# Designing a minibinder against a DUF4442 domain-containing protein

The target was a bacterial DUF4442 domain-containing protein.

Target sequence: MGSKKLSLLKQTLLLRAFALLRIPMIAWVRPTVLQLDADRAVVRVPLFRHTRNHLRSMYFGALATGADCAVGLHAMHVMREILPKPLHFSFKSFQAEFHRRAEDDVIFVCHEGRLIREKVEEAARTKERVSFPVKATAHVGSASSEPVASFVLELSLKKK

Starting binder sequence: GIEFRDNELTLTFDGNVPRGARALFYLLDAVIEAVDGPYSVTLRYERDGKKSRLSGEVEFRDDGDDEPETIRIQIDVDDDDD

All structures and outcomes here were predicted by computer, and none was confirmed by experiment.

## Round 1: D14→T, F25→N, I71→V

With D14→T, F25→N and I71→V, the binder was predicted to grip the target far better, and it became the best design so far. Binder positions 14 (strand 2) and 25 (helix 1) made no lasting contact before or after. On strand 5, I71 had rested against the target's L6 and L9, whereas the smaller valine only grazed those residues and L13. The binder's I73 now met target L13, while its N7 lost a hydrogen bond to target K10. These contacts did not readily explain so large a gain, and no replacement could be credited alone.

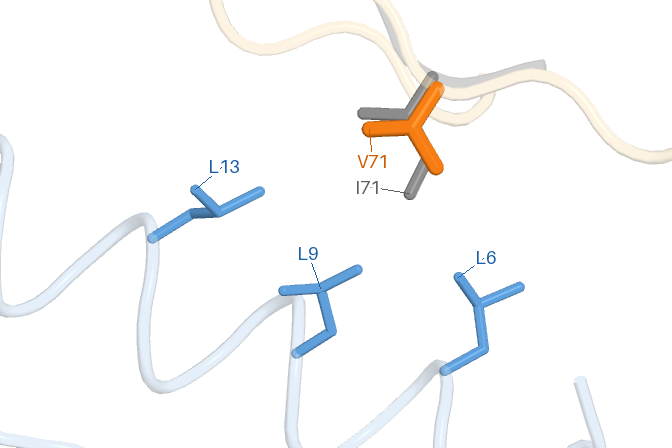
Binder replacement I71→V beside target L6, L9 and L13, with the old side chain gray, the new one orange and target residues blue. Throughout, dashed lines are the polar contacts of just the one model drawn; a bond that most other predictions lack is treated as absent in the text.

## Round 2: F4→L, F13→M

Introducing F4→L and F13→M lowered predicted binding, so neither was kept. On binder strand 1, F4 had covered the target's K10, L13 and L14, and the smaller leucine no longer reached L13. On strand 2, methionine extended position 13's contact from target L21 to A17 and L20 as well. A flexible chain can touch more residues yet fit less snugly than a ring, though either replacement could have caused the loss.

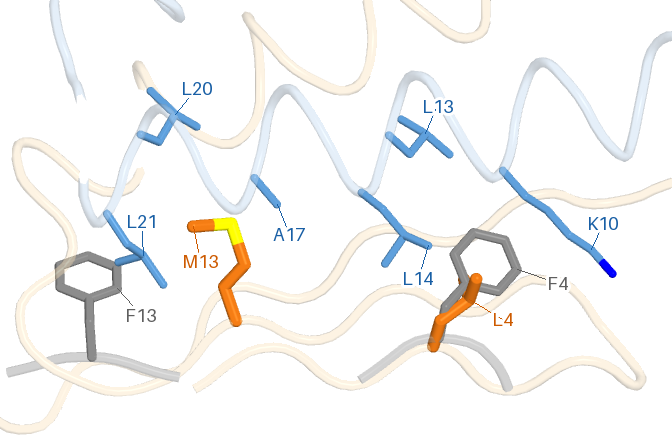
F4→L and F13→M with target K10, L13, L14, A17, L20 and L21.

## Round 3: F4→L, F13→M, I32→R

The variant with F4→L, F13→M and I32→R was predicted to bind far worse and was dropped. The binder shifted: positions 4 and 13 left the target, and I2 lost its hold on target A17, F18 and L21. New contacts from binder L54, F60 and V71 did not compensate. Position 32 in helix 1 made no steady contact in either form, so the arginine, the only difference from round 2, may have acted by disturbing the binder's own packing.

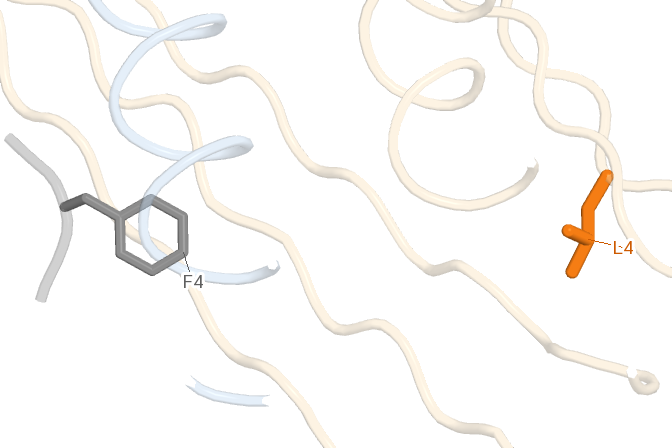
F4→L, with the old binder laid onto the new pose and no target residue near enough to draw.

## Round 4: I2→P, F60→Y

The computed binding call for I2→P with F60→Y was a large loss. No reliable complex emerged. Binder I2, on strand 1, had lain against the target's hydrophobic A17, F18 and L21, and F60, on strand 4, against target M1. Proline lacks the backbone NH used in strand pairing, and tyrosine adds a polar hydroxyl, so either could have hurt.

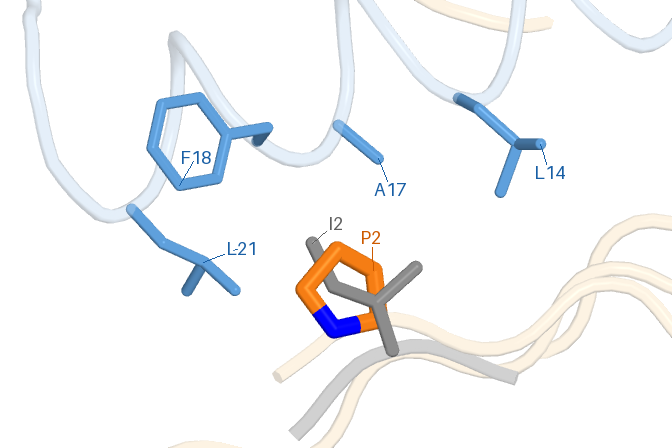
I2→P with target L14, A17, F18 and L21.

## Round 5: L27→F, F60→L

L27→F with F60→L was likely a large setback for predicted binding. In binder helix 1, phenylalanine kept L27's contacts with target L13, R16 and L20 and added A17. Its neighbor Y26 moved its hydrogen bond from the backbone of target A27 to that of R16, suggesting that the bulkier ring had nudged the helix. Leucine at binder position 60 still met target M1, though it may have covered it less well.

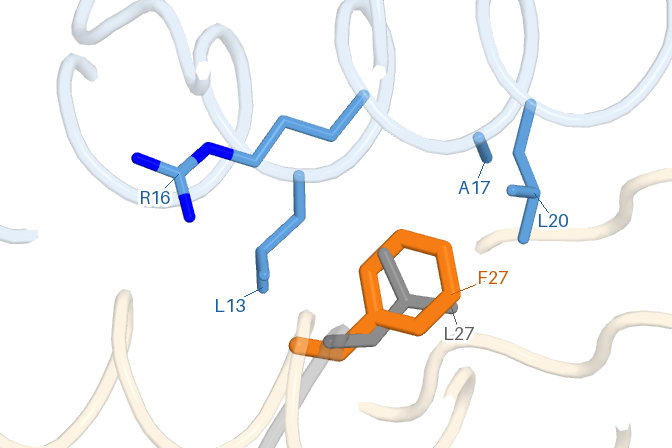
L27→F with target L13, R16, A17 and L20.

## Round 6: F4→L, R5→K

With F4→L and R5→K, the binder was predicted to grip the target better, and both joined the round 1 replacements in the best design so far. Binder L4 again met target K10 and L14 without reaching L13, and the adjacent position 5 made no steady contact as arginine or lysine. Binder N7 regained its hydrogen bond to target K10, while binder L9 lost touch with target A17. Leucine was evidently acceptable at position 4, which cast suspicion on F13→M in round 2, although the lysine could have supplied the gain here.

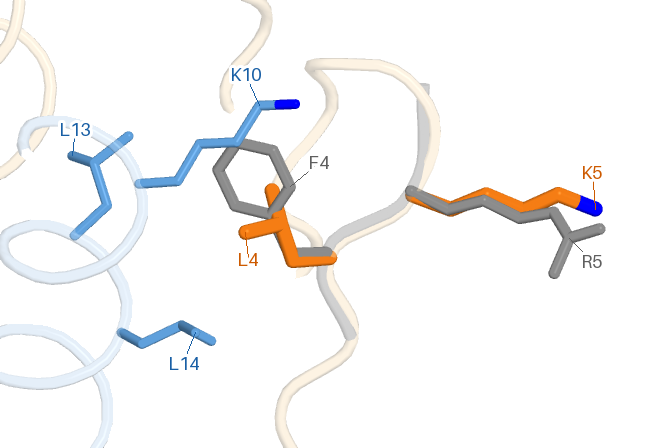
F4→L and R5→K with target K10, L13 and L14.

## Round 7: L11→M, V31→K

Introducing L11→M and V31→K sharply lowered predicted binding. The binder could no longer be placed with confidence. Its L11, on strand 2, had sat against target A17 and L21, and V31, in helix 1, against target L13. Methionine preserves hydrophobic character, so the likelier culprit was lysine, which brought a charge to a position facing a leucine.

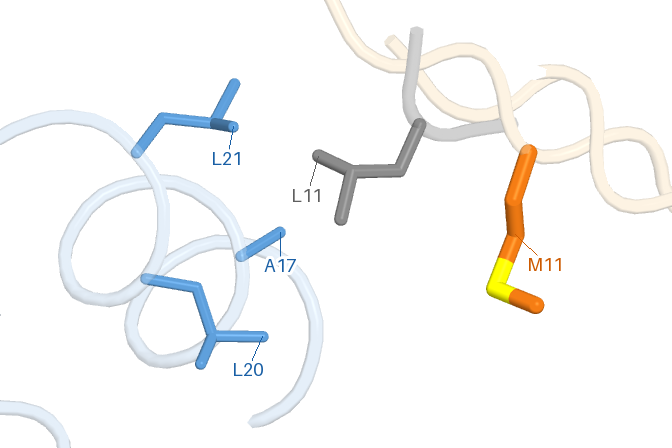
L11→M near target A17, L20 and L21, with the variant laid onto the earlier design's pose.

## Round 8: L11→W, A30→F

The L11→W and A30→F variant was dropped, with far weaker predicted binding. Its position on the target was uncertain. Binder L11 had fitted against target A17 and L21, and the small A30 in helix 1 had lain against target R16. Both replacements added large rings where the surfaces already met, so crowding was a plausible cause.

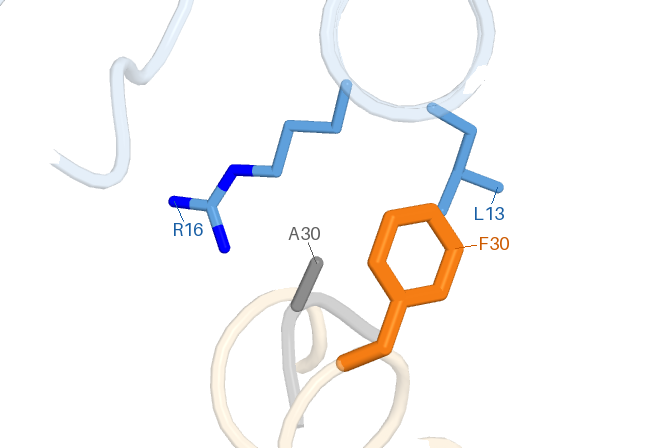
A30→F near target L13 and R16, with the variant laid onto the earlier design's pose.

## Round 9: N7→A, D36→Y, V71→G

The predicted binding call for N7→A, D36→Y and V71→G was a large loss. No dependable arrangement was found. Two binder loop residues gave up their polar groups: N7 had hydrogen-bonded to target K10, and D36 had formed a salt bridge with target K5. Glycine also removed V71's light contact with target L6, L9 and L13 and may have loosened strand 5. Since round 1 had improved without the N7 bond, that loss alone seemed an unlikely explanation.

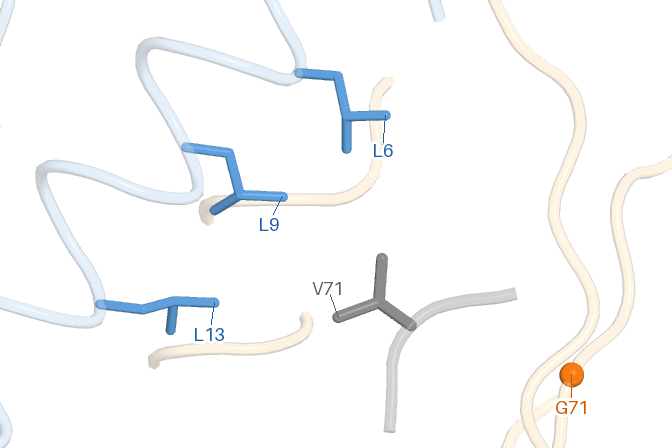
V71→G near target L6, L9 and L13, with the variant laid onto the earlier design's pose.

## Round 10: L11→Y, D62→F

L11→Y with D62→F was likely a major setback for modelled affinity. Binder Y11 kept target A17 and L21 and added L20, but binder F13 lost target L21, and binder L9 and L27 traded target L13 for A17. In a binder loop, D62 had hydrogen-bonded to the backbone of target M1 and G2. Phenylalanine cannot make those side-chain bonds and instead leaned on target G2, K5 and L6. These new contacts, and a salt bridge from binder D29 to target R30, apparently did not repay the losses.

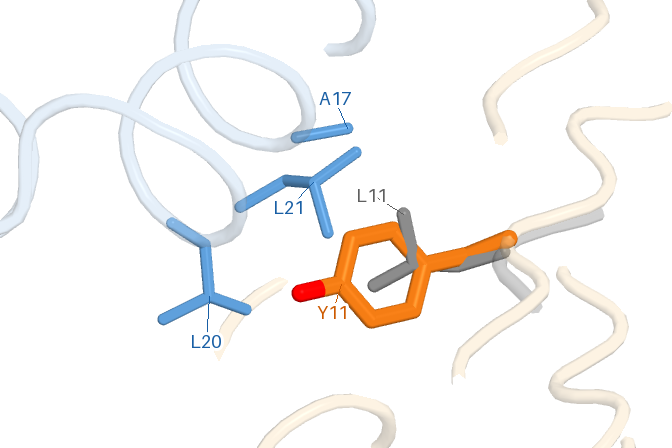
L11→Y with target A17, L20 and L21.

## Round 11: L4→R, F60→T, D65→Y

With L4→R, F60→T and D65→Y, the binder was expected to grip the target far worse. Binder R4 kept target L14 but lost K10, perhaps through repulsion between like charges. The short T60 no longer reached target M1, and Y65 lost the faint touch that the binder's loop aspartate had made there. Binder V31 gained target L9, but packing had thinned at two sites.

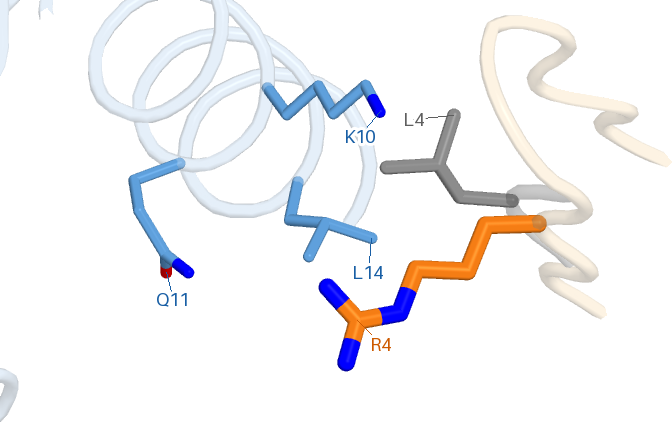
L4→R with target K10, Q11 and L14.

## Round 12: I2→V, L9→A

Introducing I2→V and L9→A greatly reduced predicted binding. Both shortened hydrophobic side chains on the binder's first two strands. V2 no longer held target A17, F18 and L21, and A9 no longer held target L13. The salt bridge from binder D36 to target K5 also disappeared. Hydrophobic character without enough reach seemed insufficient.

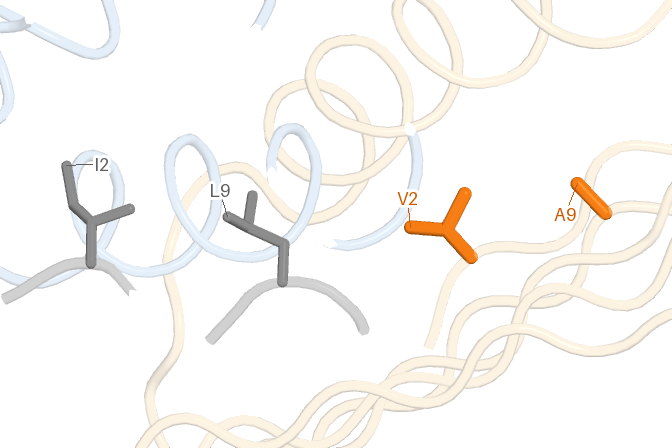
I2→V and L9→A, with the old binder laid onto the new pose and no target residue near enough to draw.

## Round 13: G1→M, I2→R, L11→E

The G1→M, I2→R and L11→E variant was computed to bind far worse and was discarded. Binder position 1 exchanged a light touch on target L21 for one on R80. Binder R2 abandoned target A17, F18 and L21 and only brushed L14, while E11 remained against target A17 and L21. Elsewhere, binder L27 lost target L20 and binder I73 lost target L13, despite new polar contacts from D29 and D65. Placing charges at a hydrophobic patch was probably costly, since they must shed water without finding a partner.

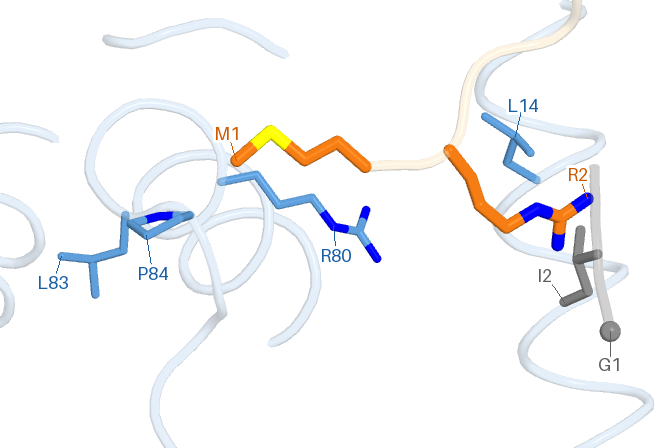
I2→R and G1→M with target L14, R80, L83 and P84, the old binder laid onto the new pose.

## Round 14: F13→M, V35→I

The modelled binding call for F13→M with V35→I was a large loss. Binder M13 kept target L21 and added A17. In a binder loop, isoleucine lost V35's faint contact with target M1, and the neighboring D36 lost its salt bridge to target K5. F13→M had again accompanied a loss, as in rounds 2 and 3, but always alongside other replacements.

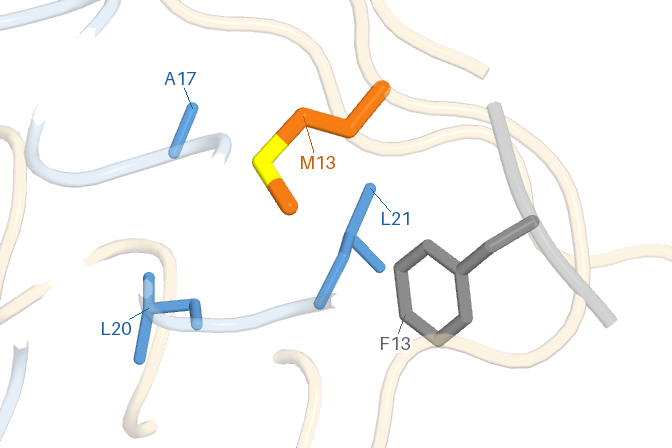
F13→M with target A17, L20 and L21, the old binder laid onto the new pose.

## Round 15: L27→Q, E33→L

L27→Q with E33→L was likely a severe setback for predicted binding. No trustworthy complex was obtained. In binder helix 1, L27 had nestled among target L13, R16 and L20, a largely nonpolar setting that probably suited glutamine's amide poorly. Leucine at binder position 33 also removed a negative charge that had lightly touched target R16.

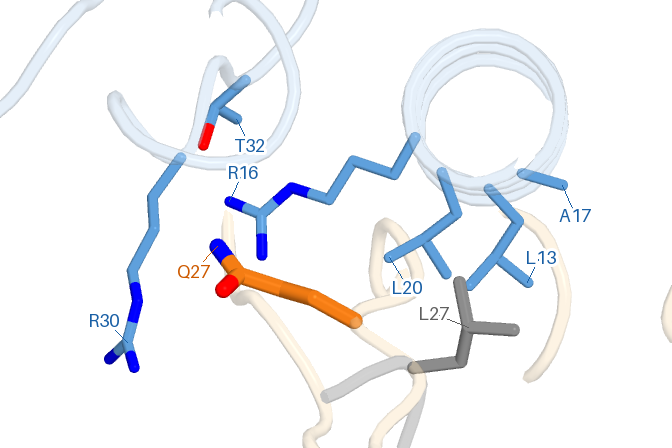
L27→Q near target L13, R16, A17, L20, R30 and T32, with the variant laid onto the earlier design's pose.

## Round 16: A23→G, Y26→P

With A23→G and Y26→P, the binder was predicted to grip the target far worse. In binder helix 1, A23 had grazed target L20, while Y26 had lain against target R16, L20, A27 and R30 and hydrogen-bonded to the A27 backbone. Proline kept some packing but lost that bond, and the backbones of G23 and P26 bonded to target R30 and R16, respectively. The binder shifted, pulling its I2 off target A17, F18 and L21. Glycine and proline both tend to destabilize helices, which may explain the movement.

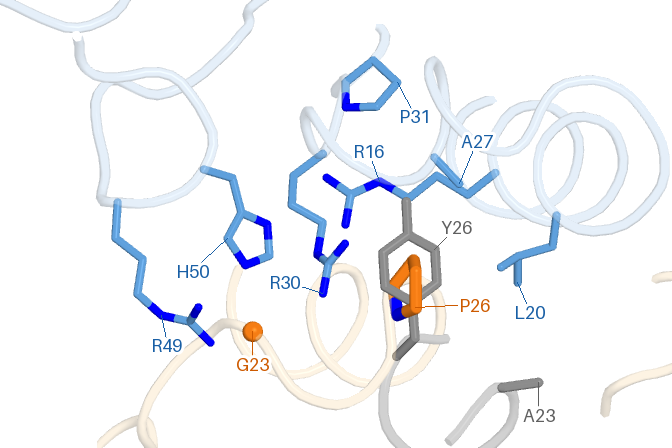
Y26→P and A23→G with target R16, L20, A27, R30, P31, R49 and H50.

## The final design and what the target favored

The best design overall came from round 6 and carried F4→L, R5→K, D14→T, F25→N and I71→V. It was predicted to bind far better than the starting binder, with a confidently modelled interface.

Final binder sequence: GIELKDNELTLTFTGNVPRGARALNYLLDAVIEAVDGPYSVTLRYERDGKKSRLSGEVEFRDDGDDEPETVRIQIDVDDDDD

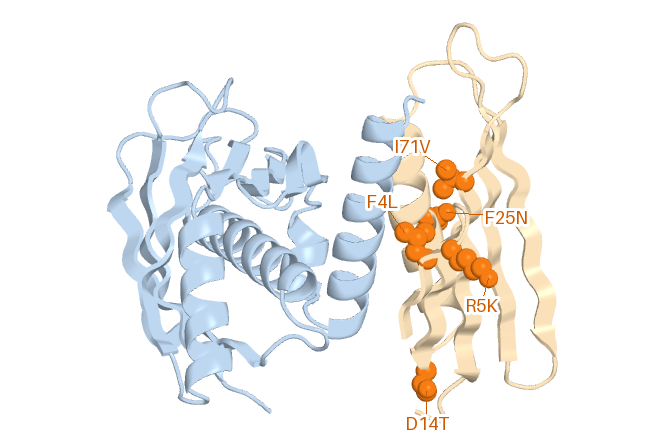
The final complex, with the target pale blue, the binder pale orange and side chains that differ from the start shown as orange spheres.

The predictions favored hydrophobic side chains of well-matched size along the target's helical surface from L6 to L21. Binder I2, L11 and F13 covered target L21, with I2 also reaching A17 and F18. Binder L9, L27, V31 and I73 gathered around target L13, and L4 met target K10 and L14. Small alanines at binder positions 30 and 34 lay against target R16 and L9, while aromatic Y26 and F60 rested on the target's L20 region and M1, respectively.

Around this core, the favored design kept polar partners: binder D36 for target K5, N7 for target K10, D62 for the backbone of target M1 and G2, and Y26 for the backbone of target A27.

Because replacements came in groups, the cautions for individual positions remained inferences. The predictions disfavored charged or polar groups at binder positions 2, 4, 11, 27 and 31, added bulk at 11, 27 and 30, shorter side chains at 2, 9 and 60, and methionine at 13. They also disfavored losing the aspartates at 36 and 62, or introducing proline or glycine into the contacting strands and helix. Touching more target residues was no guarantee of better predicted binding.